# Tuning a nanobody against a fungal DUF4334 protein

The target is a DUF4334 domain-containing protein from the Colletotrichum destructivum species complex. The site combines a loop, the start of a helix and nearby strands, with hydrophobic side chains among charged ones. The binder is a 112-residue nanobody. Every structure and binding outcome here is computed, not measured.

Target sequence: MPKTLEQQFAELTKAGRIEEAAVIAVFDQLKAIPPEFMLGKWDGFPIDTSHTATEQPFKWAGKDFRSLDDVDPVREIKYRGLLTAGMIYDDFPRIDSFRFVDENTVLGAMEDKNVENNRPVWFYMRRM

Starting nanobody: EVQLVESGGGLVQAGGSLRLSCVASGITIEDNFMAWYRQPPGNERDWVATIGGSLPLYADSVKGRFTVSRDNAKNTLYLQMNSLEPEDTATYYCWDHDSRIWGQGTLVTVSS

Numbering runs sequentially along each chain, without an antibody scheme, and mutations are always in the binder.

At the start, the binder's CDR1 loop sets F33 against target K31, I33, P34, F37 and F100. CDR2 reaches target E36, F37 and E103, while CDR3 meets target K31, P34 and E76.

## 1. G52I

G52, in CDR2, only grazes target E103. Predicted binding for the G52I variant shows a large loss relative to the starting design, which stays in place. No reliable pose emerges, so contacts cannot explain the result.

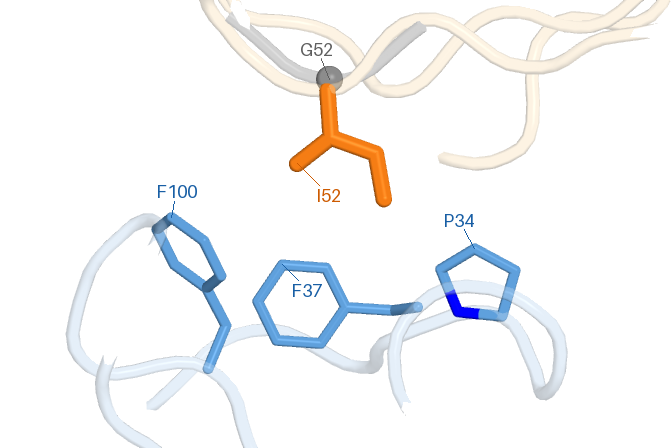
G52I beside target P34, F37 and F100, with the old side chain gray, the new one orange and target residues blue. Throughout, dashed lines are the polar contacts of just the one model drawn; the description keeps to bonds found in a majority of the models.

## 2. F33S, G53K and S54N

F33 lies against target K31, I33, P34, F37 and F100. In CDR2, G53 brushes target E103 and S54 hydrogen bonds to it. Together, F33S, G53K and S54N are highly unfavorable for predicted binding and are dropped. The pose is uncertain. Losing the aromatic ring is a plausible cause, but any of the three could contribute.

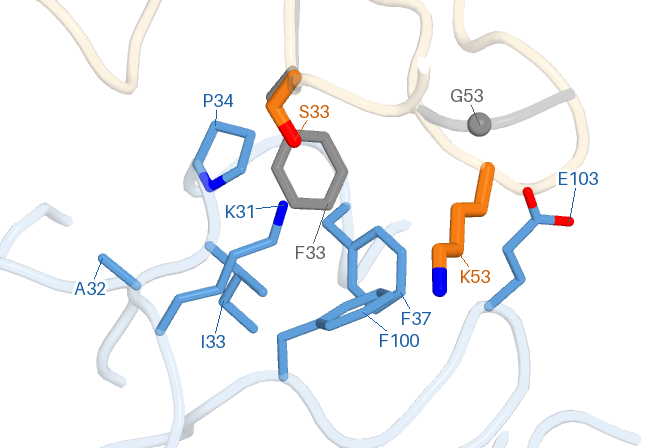
F33S and G53K overlaid on the earlier pose, near target I33, P34, F37, F100 and E103.

## 3. H97F

H97, in CDR3, rests on target P34 and hydrogen bonds to target E76. Carrying H97F, the nanobody is predicted to bind more strongly, and it becomes the best design so far.

F97 gives up the hydrogen bond and covers target A32, I33 and P34, while binder F33 loses touch with target K31. A nonpolar ring probably suits this nonpolar stretch of loop better than histidine does.

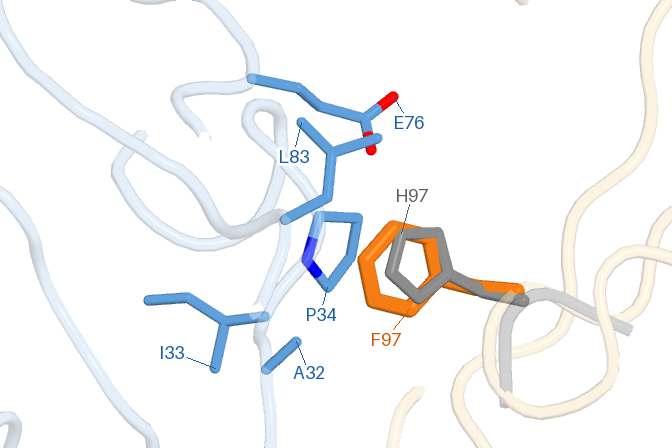
H97F with target A32, I33, P34, E76 and L83.

## 4. F33L, S54T and F97Y

F33 and F97 both touch target I33 and P34, and S54 bonds to target E103. The variant with F33L, S54T and F97Y is a far weaker binder in the prediction and is set aside. With no dependable pose and three positions changed, the cause cannot be assigned.

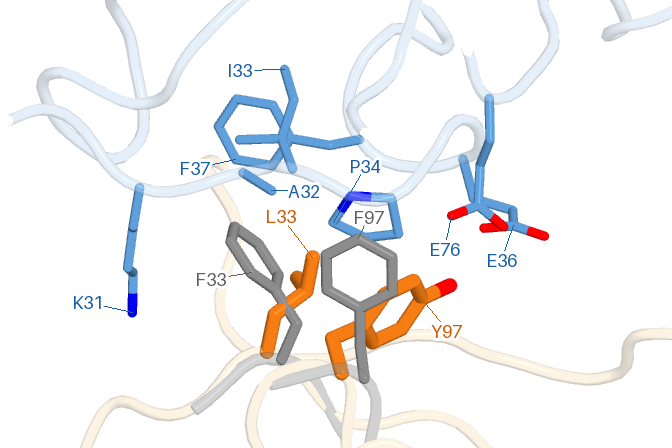
F97Y and F33L overlaid on the earlier pose, near target A32, I33, P34, F37 and E76.

## 5. F33Y and S54W

F33 contacts target I33, P34, F37 and F100, while S54 holds target E103. F33Y with S54W is expected to be very detrimental to binding, so neither is kept. The complex has no clear pose. A hydroxyl in the hydrophobic patch could be costly, as could replacing a small hydrogen bond donor with a bulky ring.

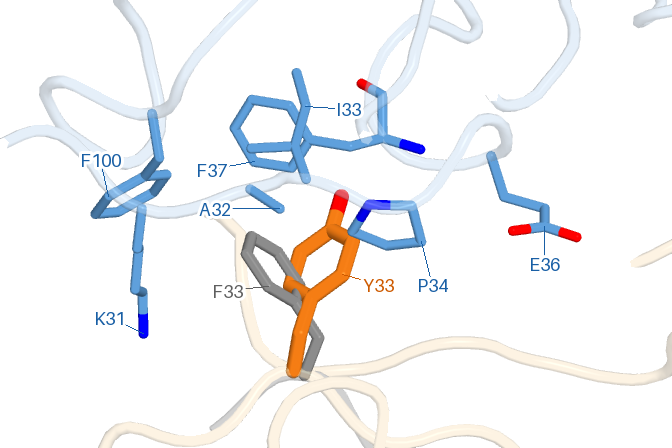
F33Y overlaid on the earlier pose, near target I33, P34, F37 and F100.

## 6. L57N and F97M

L57, in CDR2, leans on target F37, and F97 covers target A32, I33 and P34. For L57N with F97M, computed binding falls far below the best design so far, and the pair is discarded. No trustworthy pose results. Either a polar residue at 57 or a flexible chain at 97 might weaken hydrophobic packing.

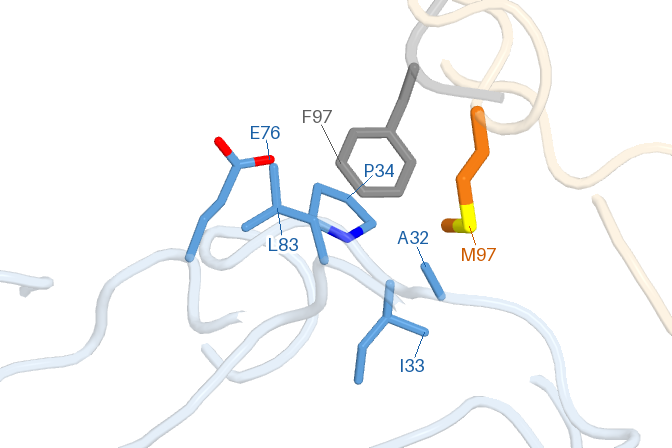
F97M with target A32, I33, P34, E76 and L83.

## 7. G52I

G52 still makes only glancing contact with target E103, but the binder now carries F97. Here G52I is favorable for predicted binding and is carried forward.

I52 settles against target P34 and F37, and binder F33 gives up its contact with target F37. Isoleucine seems to add hydrophobic surface that glycine lacks. The same mutation fares very badly in variant 1, and only H97F separates the two, so its effect depends on the surrounding sequence.

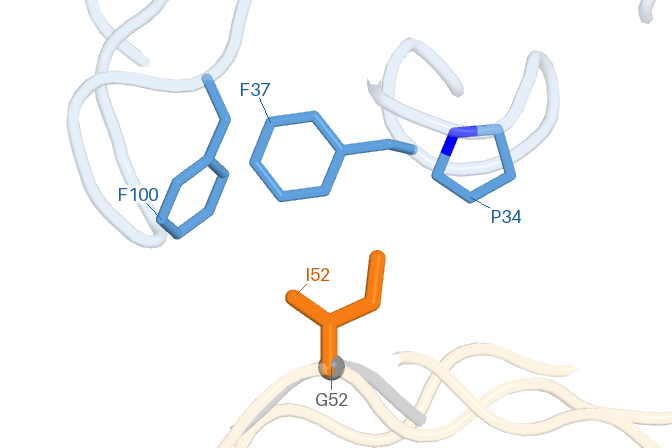
G52I with target P34, F37 and F100.

## 8. E30K

E30, in CDR1, has no lasting contact with the target. With E30K, the nanobody is predicted to bind about as well as the best design so far, and the mutation is not adopted. K30 makes no stable contact either, which may be why reversing the charge matters little.

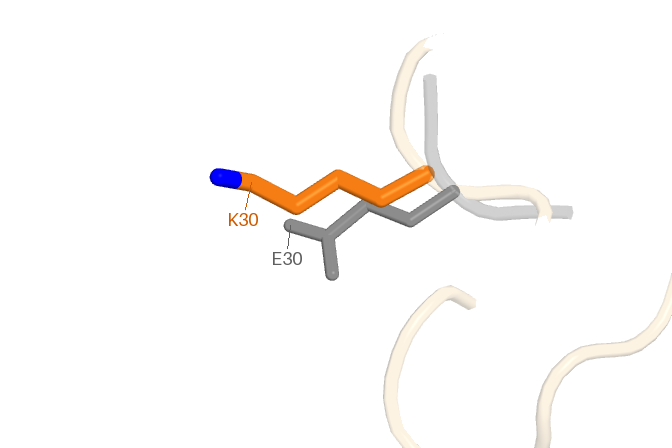
E30K, with no target residue close enough to draw.

## 9. M34L

M34, in CDR1, follows F33 but has no regular target partner. The M34L variant is a weaker binder in the model and is not kept.

L34 also stays off the target, yet other contacts shift. Binder T50 loses its hydrogen bond and packing with target E36, I52 leaves target P34, and L55 picks up target R127. The effect looks indirect, perhaps through how the loops sit in this particular sequence.

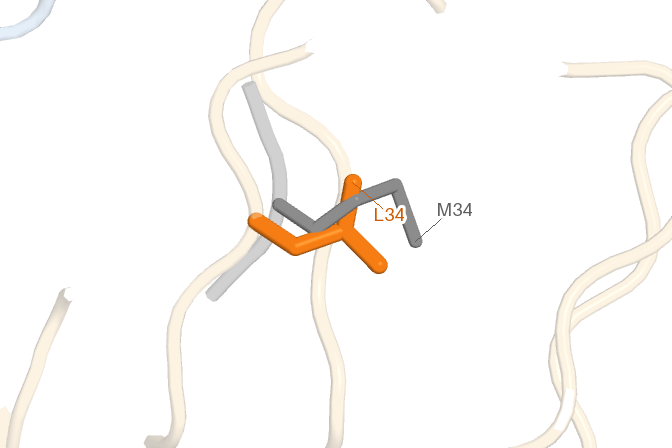
M34L, with no target residue within drawing range.

## 10. F33R

F33 now sits against target K31, I33, P34 and F100. F33R is predicted to be severely detrimental to binding, so F33 stays. No convincing pose is found. A charged side chain is probably a poor match for a mostly nonpolar patch edged by a lysine.

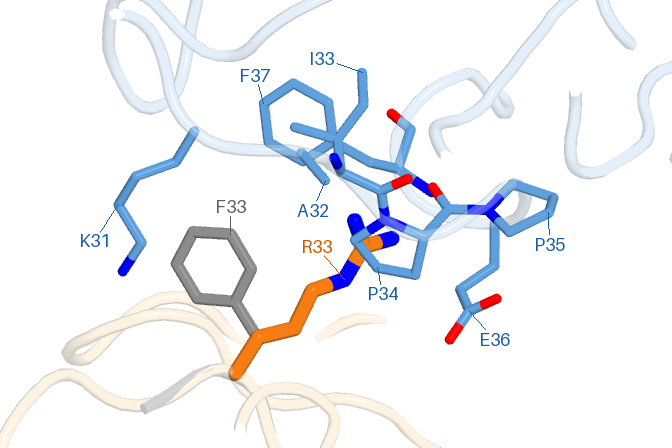
F33R overlaid on the earlier pose, near target K31, I33, P34 and F37.

## 11. S54T, L57V and F97M

S54 bonds to target E103, L57 now touches target E36, and F97 lies along target A32, I33 and P34. Modelled binding for S54T, L57V and F97M shows a large loss, and all three are dropped. The pose is unresolved. F97M is shared with variant 6, which makes it a suspect, though neither variant isolates it.

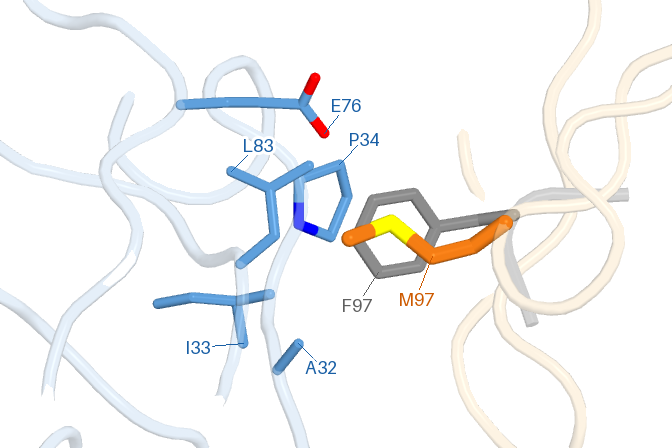
F97M near target A32, I33, P34, E76 and L83.

## 12. F97W

F97W enlarges the ring that covers target A32, I33 and P34. It is unfavorable for computed binding, and F97 remains.

W97 keeps target I33 and P34 and reaches target P35 and E76, but lets go of A32. The larger ring may fit the loop less snugly, even though it reaches farther.

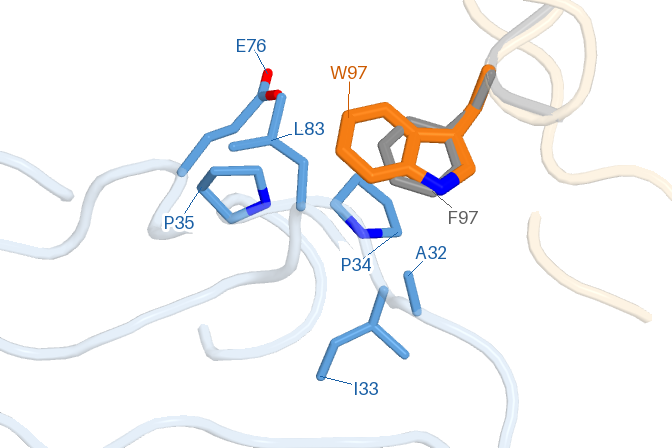
F97W with target A32, I33, P34, P35, E76 and L83.

## 13. N32D, M34L and S99H

N32 and M34 in CDR1, and S99 in CDR3, all lack persistent target contacts. Carrying N32D, M34L and S99H, the nanobody is expected to bind more strongly, and all three join the best design so far.

None of the new residues engages the target consistently, so contacts do not explain the gain. Since M34L alone is a loss, one or both of its companions apparently offset or alter its effect.

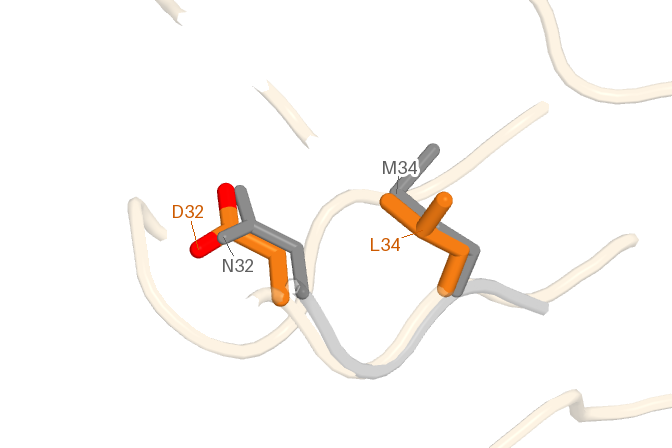
N32D and M34L, with no target residue near enough to show.

## 14. F33L

F33L puts a smaller, still hydrophobic side chain where the ring meets target K31, I33, P34 and F100. This variant is a far weaker binder by prediction and is rejected. It has no reliable pose. Hydrophobicity alone seems insufficient, and the ring's size and flat face probably matter.

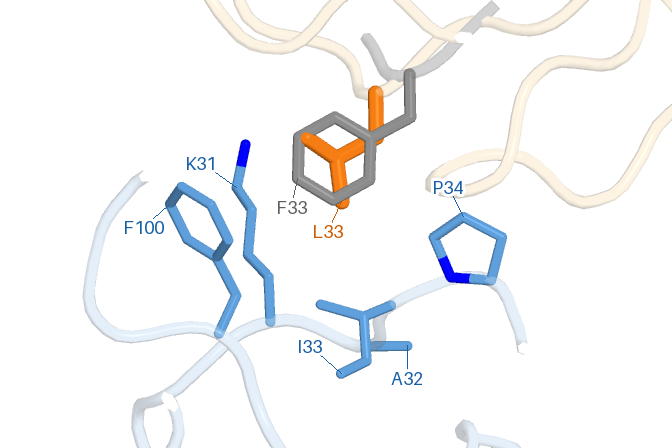
F33L with target K31, A32, I33, P34 and F100.

## 15. F97V

F97V swaps the ring on target A32, I33 and P34 for a short, branched side chain. It is computed to be highly detrimental to binding and is left behind. The pose is uncertain, but valine is probably too short to span that stretch of loop.

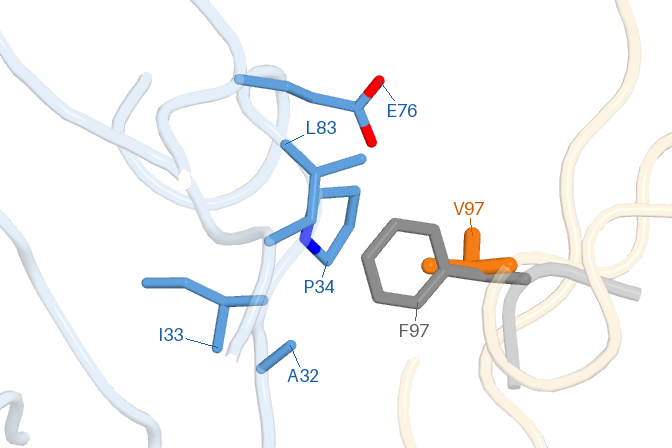
F97V with target A32, I33, P34, E76 and L83.

## 16. S54G

S54 hydrogen bonds to target E103 through both backbone and side chain. Predicted binding for S54G shows a loss relative to the best design so far, so serine stays.

G54 retains only the backbone bond, and binder L55 loses its contact with target E103. The serine hydroxyl probably helps hold CDR2 against this glutamate.

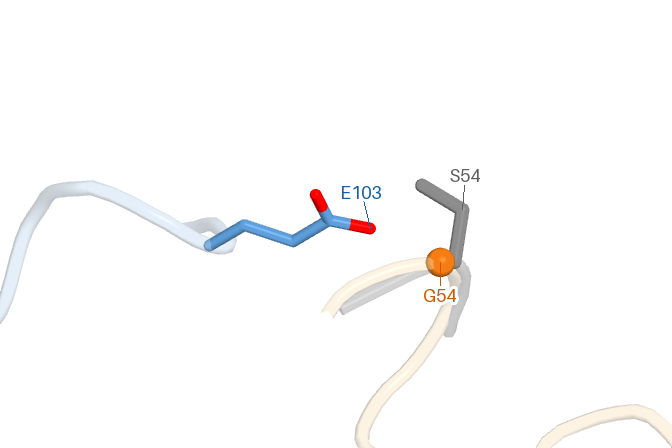
S54G with target E103.

## 17. E30K and P56A

Neither E30 in CDR1 nor P56 in CDR2 keeps a contact with the target. Together, E30K and P56A are favorable for modelled binding, and both are kept.

The new residues also stay off the target. Elsewhere, binder F33 regains target F37, framework W47 loses its hydrogen bond to target E36, and I52 leaves target P34. Removing proline may let CDR2 settle differently. E30K is neutral in an earlier background, but P56A is never tested alone, so the credit belongs to the pair.

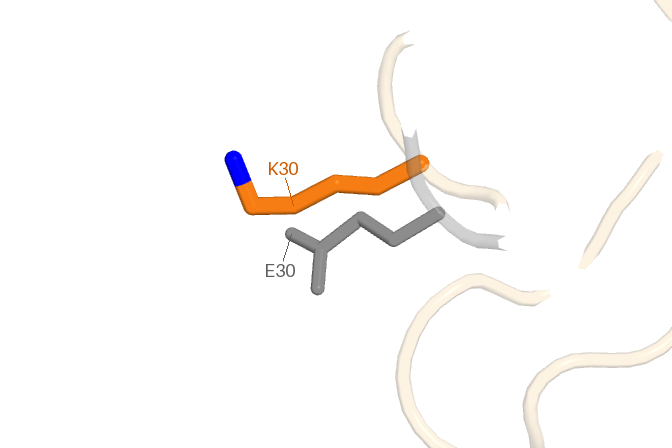
E30K, with no target residue close enough to appear.

## 18. F33Y

F33Y adds a hydroxyl to the ring that touches target K31, I33, P34, F37 and F100. With it, the nanobody is predicted to bind far more weakly, and F33 is retained. No dependable pose emerges. The tip of the ring may have neither room nor a hydrogen bond partner for a polar group.

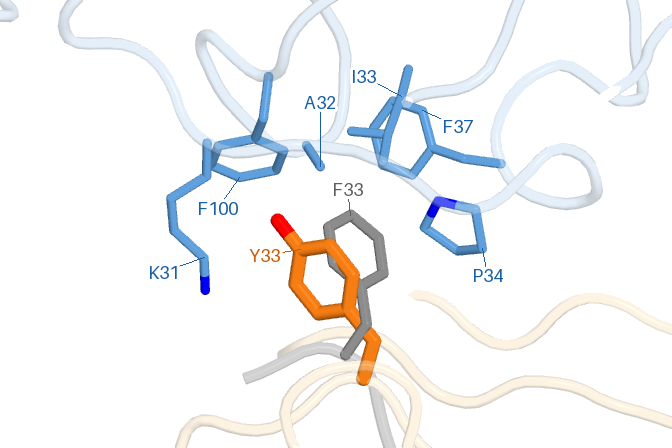
F33Y with target K31, A32, I33, P34, F37 and F100.

## 19. I52L and F97Y

I52 now rests on target F37 and F100, and F97 on target A32, I33 and P34. The variant with I52L and F97Y is a weaker binder in the prediction and is not adopted.

L52 keeps target F100 but loses F37. Y97 preserves the loop contacts and adds hydrogen bonds to target E76 and the backbone of target I33, while binder W47 regains its bond to target E36. These bonds may not repay the lost packing or the cost of taking a hydroxyl out of water, though the two mutations cannot be separated.

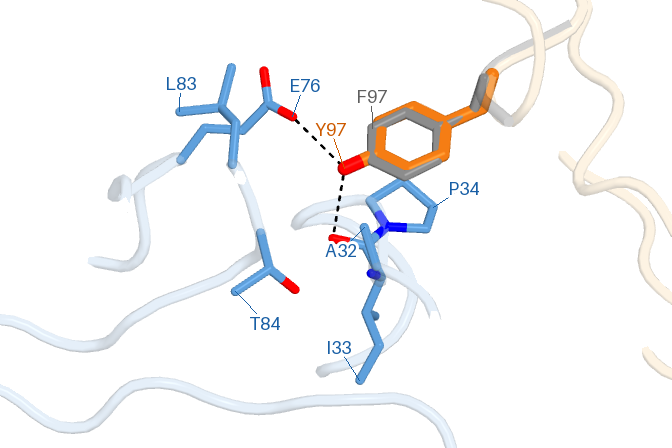
F97Y with target A32, I33, P34, E76, L83 and T84.

## What this target wants from a binder

The best design overall is variant 17, which carries E30K, N32D, M34L, G52I, P56A, H97F and S99H. Its predicted binding is far better than the starting design's, and its interface is modelled with confidence.

Final nanobody: EVQLVESGGGLVQAGGSLRLSCVASGITIKDDFLAWYRQPPGNERDWVATIIGSLALYADSVKGRFTVSRDNAKNTLYLQMNSLEPEDTATYYCWDFDHRIWGQGTLVTVSS

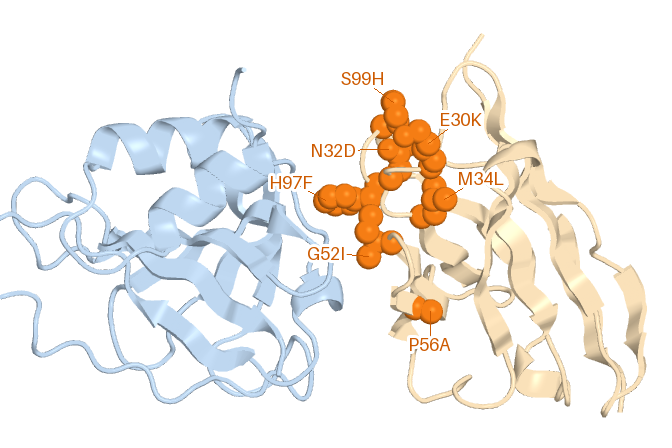
The whole final complex, with the target pale blue, the binder pale orange and side chains that differ from the start as orange spheres.

The predictions favor phenylalanine at binder positions 33 and 97, both against target I33 and P34. Once F97 is present, they also favor isoleucine at 52, which ends up on target F37 and F100, with binder L55 and L57 also covering F37.

Around this hydrophobic center, they favor a small hydrogen bond donor, S54, facing target E103. The design also retains salt bridges from binder D98 to target K31 and from R100 to target E76, while binder W47 and T50 meet target E36. Those four positions are never mutated, so their importance is untested.

The predicted changes to avoid are leucine, tyrosine or arginine at 33, valine or tryptophan at 97, and glycine at 54. Methionine and tyrosine at 97 also appear in losing variants, though only alongside other mutations. Overall, the predictions favor closely fitting nonpolar side chains at the center and polar partners at the rim, with further gains from combined mutations in loop residues that stay off the target.